# Nanobody changes against a conserved cytosolic protein from Lactobacillaceae

Target: MNNYSYPIFPDWSKEELMDMMALYNAVESAYEDANGVNAEKVVKLYNRFREINPAKMEQKQIDRDFQNISDYSIYKTFQAATKAKTKNIRM

Starting nanobody, numbered sequentially along the chain: QVQLQESGGGLVQAGGSLRLSCAVSGIDFRYAGMYWYRQAPGKQRELVAIILMAGIIYYADSAKGRFTISRDNTKNTVYLQMDNLKPEDTAVYYCNAQRGDSEYWGQGTQVTVSS

The predicted pose of the binder on its target:
């Protein structure tokens, strides 16, 4: 089994890693969970993602790499969350 | 009621292997992020491995190359295959599930590695 840890940057603290994993799971839920995901949670996690990874090139690289693995887009999920007219969003 | 039930722990000689299982009920397992933690006596609980629904996997440095996390959505179960075990791997191992705003813990399973 490959030790597959992508997209993960080795310089993230353990707290930062956990916050990034929470974002990834929230995005997965937006696409796959019939109940969707809480829009406010997505916005908070996305803002935290930008704090952890302040360089826009890193943010874009993470989104591309996540999408290559999962087929889901972090950025499009964030956009949907900011435009949400309901508590939860679905992609 | 959400339940996480770990199993597969026990006593093993150094260099040996164990496979831990965590069976999950009461939530839709397909959409849960699954985590393994461990806590040795007198130490803080530490992350061992993560597997998300899309197959994103993380291993702590202490686990890389020796441990393998996997999941079977048809059995609602996450696994931790532990190979080449060392006495310092002795700990209670906990599974953890996160879905939405909720977090759930199992009761833990003891792994003891003798020299």
């Amino acid at each position: 089994m490959n030790n597959y840890s992508y997209p993960i940057f080795p310089d993230w603290s353990k707290e930062e890693l956990m916050d990034m994993m929470a974002l990834y799971n929230a995005v997965e839920s937006a696409y796959e969970d019939a109940n969707g995901v809480n829009a406010e949670k997505v916005v908070k996690l996305y803002n935290r993602f930008r704090e952890i990874n302040p360089a826009k090139m890193e943010q874009k690289q993470i989104d591309r790499d996540f999408q290559n693995i999962s087929d889901y887009s972090i950025y499009k999920t964030f956009q949907a969350a900011t435009k949400a007219k309901t508590k939860n969003i679905r992609m | 009621q959400v339940q996480l039930q770990e199993s597969g722990g026990g006593l093993v000689q150094a260099g040996g292997s164990l496979r831990l299982s965590c069976a999950v009920s009461g939530i839709d397992f397909r959409y849960a992020g699954m985590y393994w933690y461990r806590q040795a006596p007198g130490k803080q609980r530490e992350l061992v491995a993560i597997i998300l629904m899309a197959g994103i996997i993380y291993y702590a440095d202490s686990a890389k190359g020796r441990f393998t996390i996997s999941r079977d959505n048809t059995k609602n179960t996450v696994y931790l295959q532990m190979d080449n075990l060392k006495p310092e791997d002795t700990a209670v191992y906990y599974c953890n599930a996160q879905r939405g705003d909720s977090e759930y813990w199992g009761q833990g399973t003891q792994v003891t590695v003798s020299s």

All structures and binding effects were predicted by evaluating computer-generated interfaces, and none was measured.

## Leucine in place of Ile50, glutamate in place of Ile57 and Arg99

In the starting nanobody, the initial template, CDR2's Ile50 touched target Met21 and Ile57 made a backbone hydrogen bond with target Tyr4. CDR3's Arg99 formed a salt bridge with target Asp33.

Against the template, this candidate was predicted to bind far more weakly. It had no reliable pose, and repulsion between Glu99 and target Asp33 may have contributed.

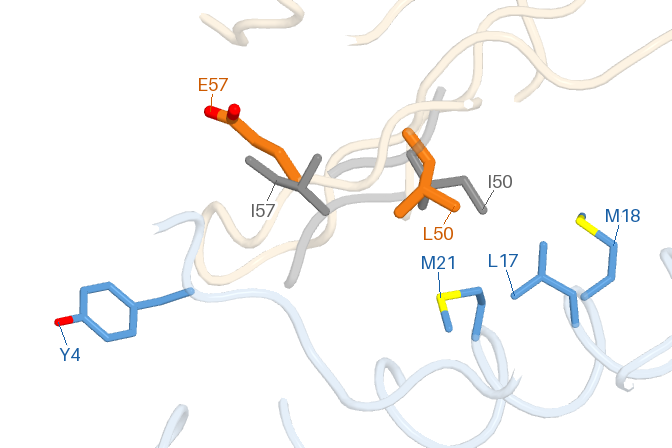
Glu57 and Leu50 near target Tyr4 and Met21, with old side chains gray, new ones orange and target residues blue. In every panel, a dashed line is a polar contact in that particular model; the text goes by what most predictions agree on, which may be fewer bonds.

## Alanine in place of Leu52, histidine in place of Ala54

In CDR2, Leu52 rested on target Met21 and Tyr24. Ala54 touched target Glu28 and Ser70, its backbone hydrogen-bonding to Glu28.

Predicted binding fell sharply, and no dependable pose emerged. Shortening Leu52 probably removed useful hydrophobic contact.

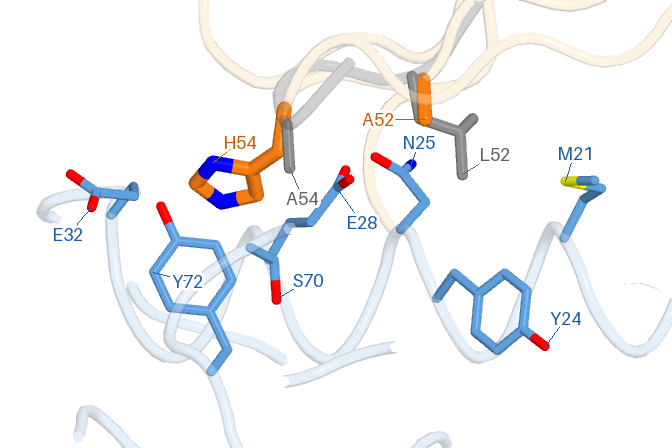
His54 and Ala52, overlaid on the template's pose, near target Met21, Tyr24 and Glu28.

## Asparagine in place of Tyr31, lysine in place of Leu52, phenylalanine in place of Tyr58

CDR1's Tyr31 lay against target Glu32 and Asp33, hydrogen-bonding to the Glu32 backbone. Leu52 covered target Met21 and Tyr24, and CDR2's Tyr58 met target Ile8 and Leu17.

With these changes, modelled binding came out much weaker than the template's. The pose was unresolved; lysine's charge may have suited the hydrophobic patch poorly.

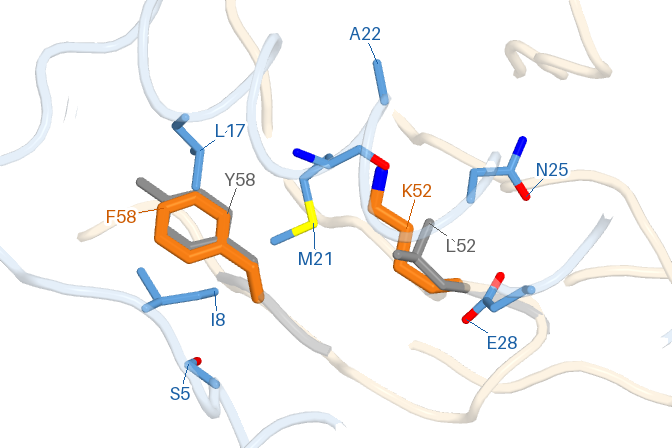
Lys52 and Phe58, overlaid on the template's pose, near target Ile8, Leu17 and Met21.

## Phenylalanine in place of Ala54, alanine in place of Gly55, proline in place of Arg99

Ala54 contacted target Glu28 and Ser70, Gly55 grazed target Tyr4, and Arg99 paired with target Asp33.

Candidate and template were predicted to bind about equally, so the template stayed. Phe54 reached target Glu32 and Tyr72, and Ala55 still grazed Tyr4. Pro99 made no stable contact, and Leu52 and Ile56 left target Met21. The new aromatic packing may have offset these losses.

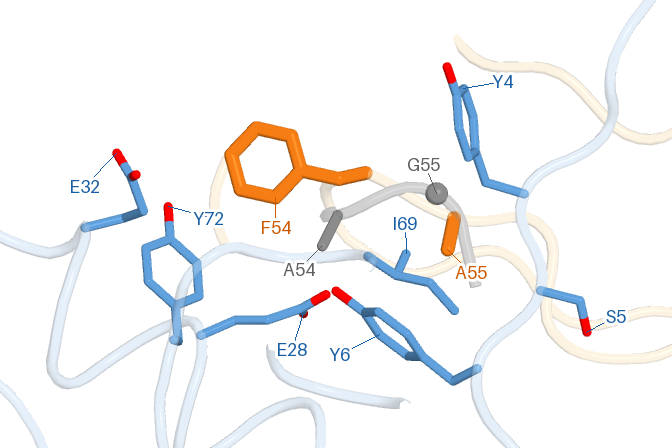
Phe54 and Ala55 near target Tyr4, Glu32 and Tyr72.

## Tryptophan in place of Leu52, isoleucine in place of Gly55, tyrosine in place of Arg99

Leu52 sat on target Met21 and Tyr24, Gly55 skimmed target Tyr4, and Arg99 bridged to target Asp33.

Computed binding dropped steeply. No convincing pose appeared, perhaps because the larger side chains crowded CDR2.

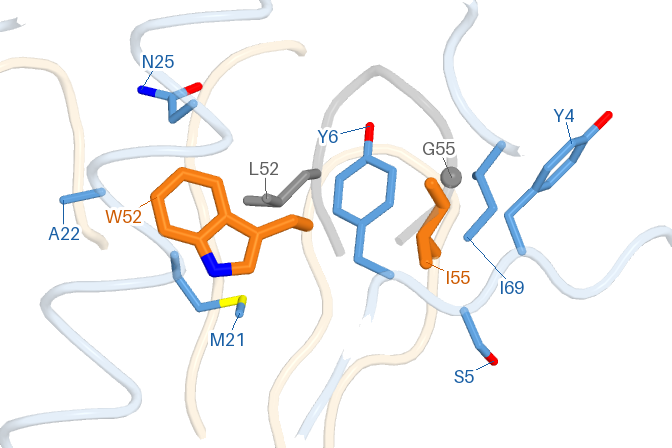
Trp52 and Ile55 near target Tyr4, Met21 and Asn25.

## Tryptophan in place of Tyr31, phenylalanine in place of Tyr35

In CDR1, Tyr31 hydrogen-bonded to the backbone of target Glu32, and Tyr35 leaned on target Met18.

With both changes, predicted binding came out far below the template's. Both positions stayed aromatic, and without a trustworthy pose the cause was unclear.

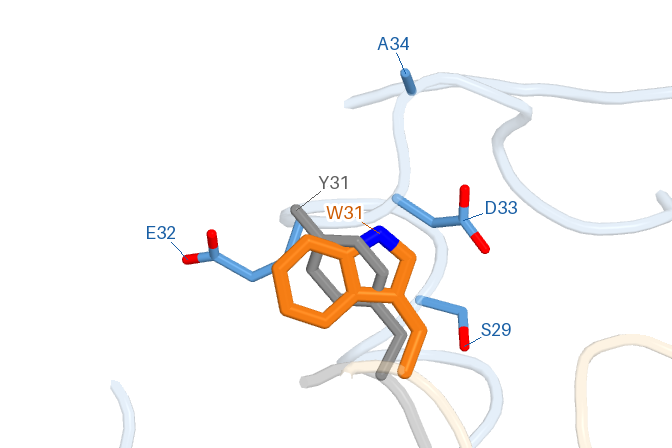
Trp31 near target Glu32 and Asp33.

## Isoleucine in place of Tyr31, asparagine in place of Asp101

Tyr31 touched target Glu32 and Asp33, while CDR3's Asp101 formed a salt bridge with target Lys41.

This candidate was predicted to bind far more tightly and became the template. Ile31 kept that packing, and its backbone hydrogen-bonded to target Asn25. Asn101 met target Asn38 and bonded to its backbone, plausibly because an amide can donate hydrogen bonds where a carboxylate cannot. Nanobody Arg30 also gained a salt bridge to target Glu32. Neither change could be credited alone.

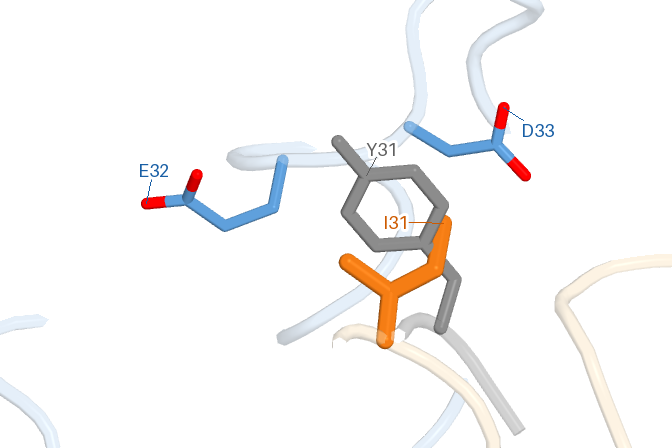
Ile31 near target Glu32 and Asp33.

## Asparagine in place of Met53 and Arg99, arginine in place of Ala54

CDR2's Met53 lay against target Glu28, Glu32 and Tyr72. Ala54 contacted target Glu28 and Ser70, and Arg99 paired with target Asp33.

Modelled binding went down heavily, leaving no reliable pose. Asparagine may have been too short and polar to replace methionine's packing.

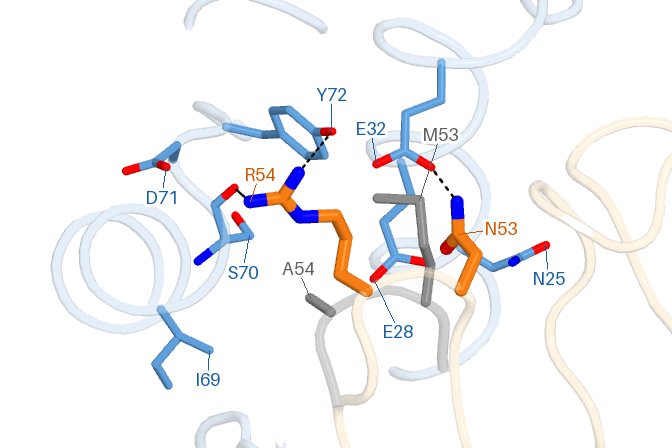
Arg54 and Asn53 near target Glu28, Glu32 and Ser70.

## Asparagine in place of Ile31, methionine in place of Ile50, threonine in place of Asn101

Ile31 contacted target Asn25, Glu32 and Asp33. Ile50 touched target Met21, and Asn101 bonded to the backbone of target Asn38.

With these changes, predicted binding came out much weaker than the template's. The pose was uncertain, though threonine might not have reproduced the amide's hydrogen bond.

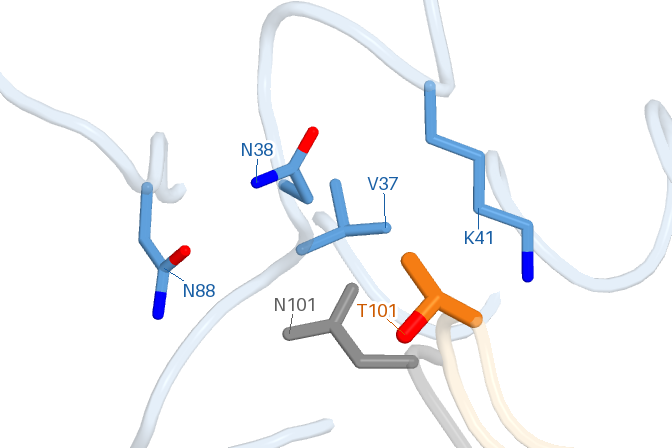
Thr101 near target Val37, Asn38 and Asn88.

## Serine in place of Gly33, valine in place of Tyr58, histidine in place of Arg99

CDR1's Gly33 brushed target Asn25, Tyr58 covered target Ile8 and Leu17, and Arg99 bridged to target Asp33.

Against the template, the candidate was expected to bind far more weakly. No firm pose emerged; valine possibly could not fill the ring's space.

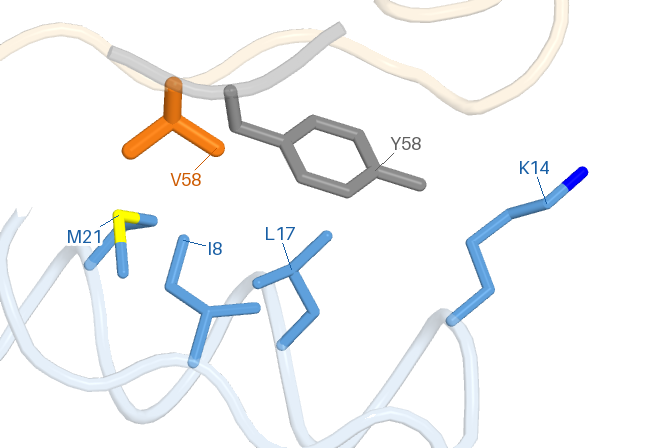
Val58 near target Ile8 and Leu17.

## Arginine in place of Tyr35, phenylalanine in place of Tyr58, tyrosine in place of Gly100

Tyr35 touched target Met18, and Tyr58 touched target Ile8 and Leu17. In CDR3, the Gly100 backbone hydrogen-bonded to target Ser29 and Lys41.

Predicted binding declined greatly, with no credible pose. A ring may not have fitted where glycine approached the target so closely.

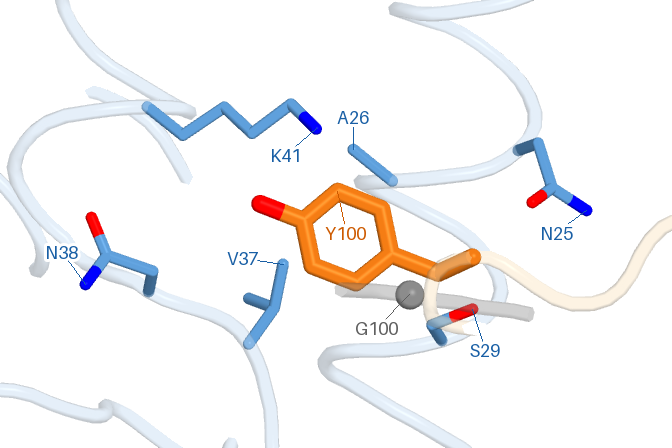
Tyr100 near target Ser29, Val37 and Lys41.

## Serine in place of Phe29, threonine in place of Gly33, isoleucine in place of Met34

Of these CDR1 residues, only Gly33 reached the target, lightly, at Asn25.

With these changes, computed binding came out stronger, and the candidate became the template. Thr33 packed against and hydrogen-bonded to target Asn25, which probably helped, although the non-contacting Ser29 and Ile34 might have reshaped the loop. Nanobody Ile56 and Ile57 engaged target Tyr6, while Arg30 lost its salt bridge.

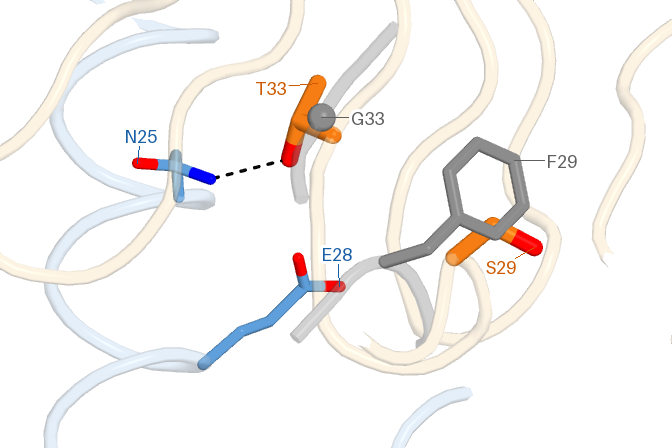
Thr33 and nanobody Ser29 with target Asn25 and Glu28.

## Methionine in place of Ile56, serine in place of Gly100, aspartate in place of Asn101

CDR2's Ile56 nestled against target Tyr6, Phe66 and Ile69. Gly100 bonded to target Ser29 and Lys41, and Asn101 contacted target Val37, Asn38 and Asn88.

The candidate was predicted to bind far more weakly than the template. Met56 kept only Tyr6, and Ile57 lost its backbone bond to that residue. Ser100 bonded to target Gly36 and Lys41, but Asp101 made no lasting contact. Both CDR2 and CDR3 seemed to loosen.

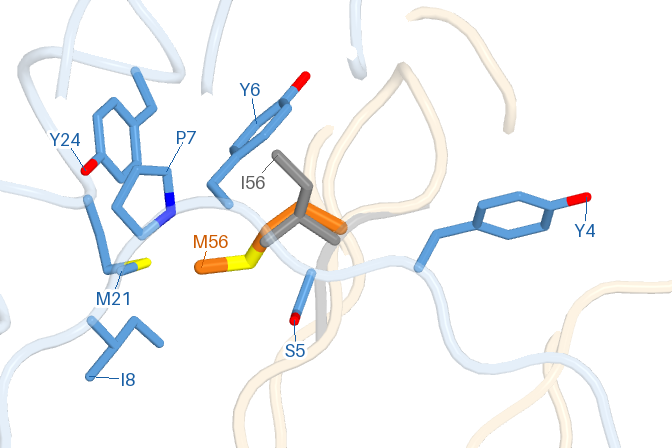
Met56 near target Tyr6, Ile8 and Tyr24.

## Valine in place of Ile50, methionine in place of Leu52, leucine in place of Ile56

Ile50 touched target Met21, Leu52 touched target Tyr24, and Ile56 reached target Tyr6, Phe66 and Ile69.

Modelled binding fell a long way. Val50 kept Met21 and Met52 spread over more of the target, but Leu56 retained only Tyr6, and Ile57's backbone bond vanished again. Isoleucine's shape apparently mattered beyond its hydrophobicity.

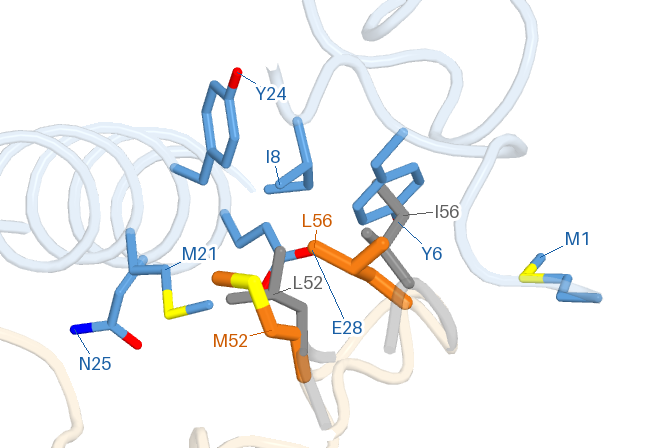
Leu56 and Met52 near target Tyr6, Tyr24 and Glu28.

## Aspartate in place of Tyr35, leucine in place of Ile57, isoleucine in place of Gly100

Tyr35 rested on target Met18. Through their backbones, Ile57 bonded to target Tyr6 and Gly100 to target Ser29 and Lys41.

With these changes, predicted binding came out far weaker than the template's. No secure pose appeared; a charge beside Met18 or bulk at position 100 could have been responsible.

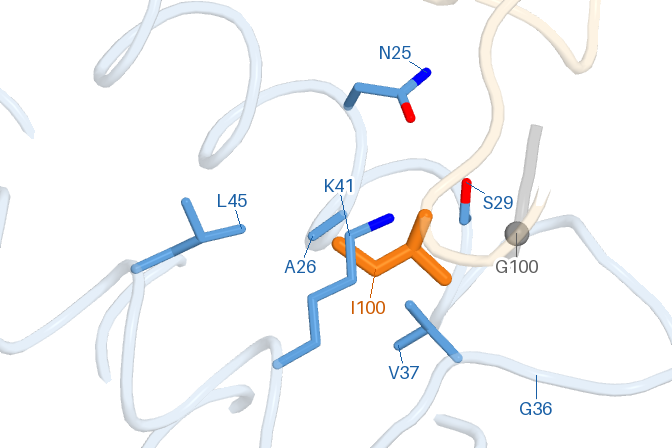
Ile100, overlaid on the template's pose, near target Ser29 and Lys41.

## Phenylalanine in place of Ala32, threonine in place of Arg99, aspartate in place of Glu103

Arg99 packed against target Asp33 and formed a salt bridge with it. CDR1's Ala32 and CDR3's Glu103 had no stable target contact.

This candidate was predicted to bind much more tightly and became the template. Thr99 hydrogen-bonded to target Asp33, and nanobody Arg30 took over the salt bridge, perhaps because the smaller residue left room. Phe32 and Asp103 stayed out of steady contact, though indirect effects remained possible.

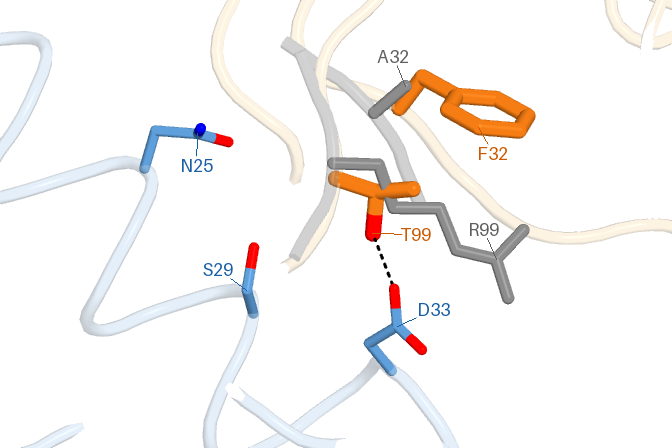
Thr99 and Phe32 with target Asn25, Ser29 and Asp33.

## Serine in place of Thr33, methionine in place of Ile56, arginine in place of Thr99

Thr33 hydrogen-bonded to target Asn25 and Glu28, Ile56 touched target Tyr6, Ile8, Phe66 and Ile69, and Thr99 bonded to target Asp33.

Computed binding went sharply down. Ser33 kept only the Asn25 bond, and Arg99 reclaimed Asp33 while Arg30 lost it. Met56 touched only target Ser5 and Tyr6, and Ile57's backbone bond disappeared, again suggesting that this site needed isoleucine's shape.

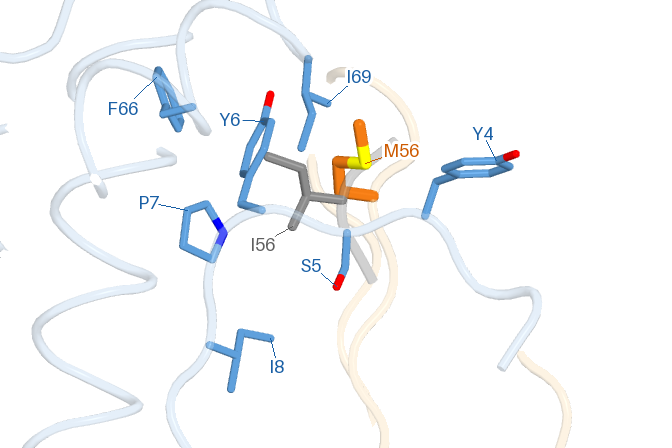
Met56 near target Tyr6, Phe66 and Ile69.

## Phenylalanine in place of Tyr35 and Tyr58, alanine in place of Gly55

Tyr35 touched target Met18, Gly55 grazed target Tyr6, and Tyr58 lay on target Ile8 and Leu17.

With these changes, predicted binding came out far weaker than the template's. The pose shifted: Phe35 added target Met21, Phe58 traded Leu17 for target Tyr4, and Ala55 lost contact. Arg30's salt bridge and some packing by Thr33 and Leu52 disappeared. Neither tyrosine had shown a hydrogen bond to the target, so the contacts did not explain the shift.

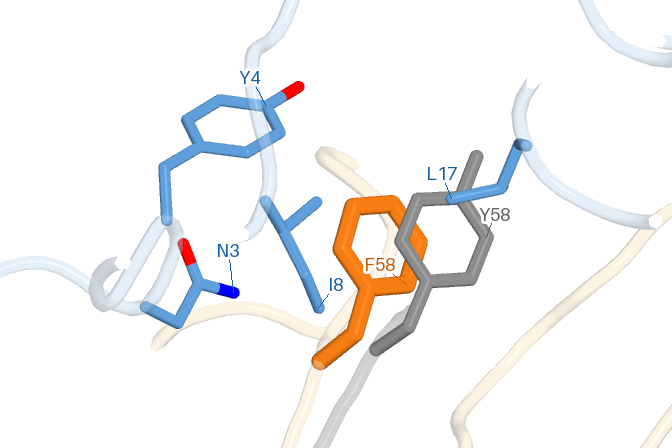
Phe58 near target Tyr4, Ile8 and Leu17.

## The final design and what the predictions favored

The best design was the template carrying Ser29, Ile31, Phe32, Thr33, Ile34, Thr99, Asn101 and Asp103. It had a confidently modelled interface and was predicted to bind far more tightly than the start.

Final sequence: QVQLQESGGGLVQAGGSLRLSCAVSGIDSRIFTIYWYRQAPGKQRELVAIILMAGIIYYADSAKGRFTISRDNTKNTVYLQMDNLKPEDTAVYYCNAQTGNSDYWGQGTQVTVSS

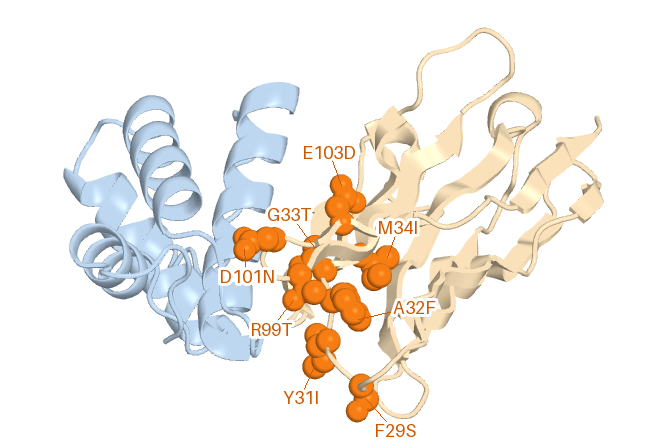
The final complex, with the target pale blue, the nanobody pale orange and changed side chains as orange spheres.

The predictions favored a hydrophobic core of nanobody Tyr35 on target Met18, Ile50 and Leu52 on target Met21, and Tyr58 on target Ile8 and Leu17. Ile56 fitted against target Tyr6, Ile8, Phe66 and Ile69, with Ile57's backbone bonded to Tyr6. The backbones of Met53 and Ala54 held target Glu28.

Around this core, they favored compact, neutral hydrogen-bonding residues: Thr33 for target Asn25 and Glu28, Thr99 for target Asp33, and Asn101 for target Asn38 and Asn88. Arg30 supplied the positive charge for Asp33, and Gly100 brought its backbone close to target Ser29 and Lys41.

They disfavored candidates with charges in the hydrophobic core, bulk at position 100, or replacements for Leu52, Ile56, Tyr35 or Tyr58, even conservative ones. Because changes always came in groups, these preferences remained inferences.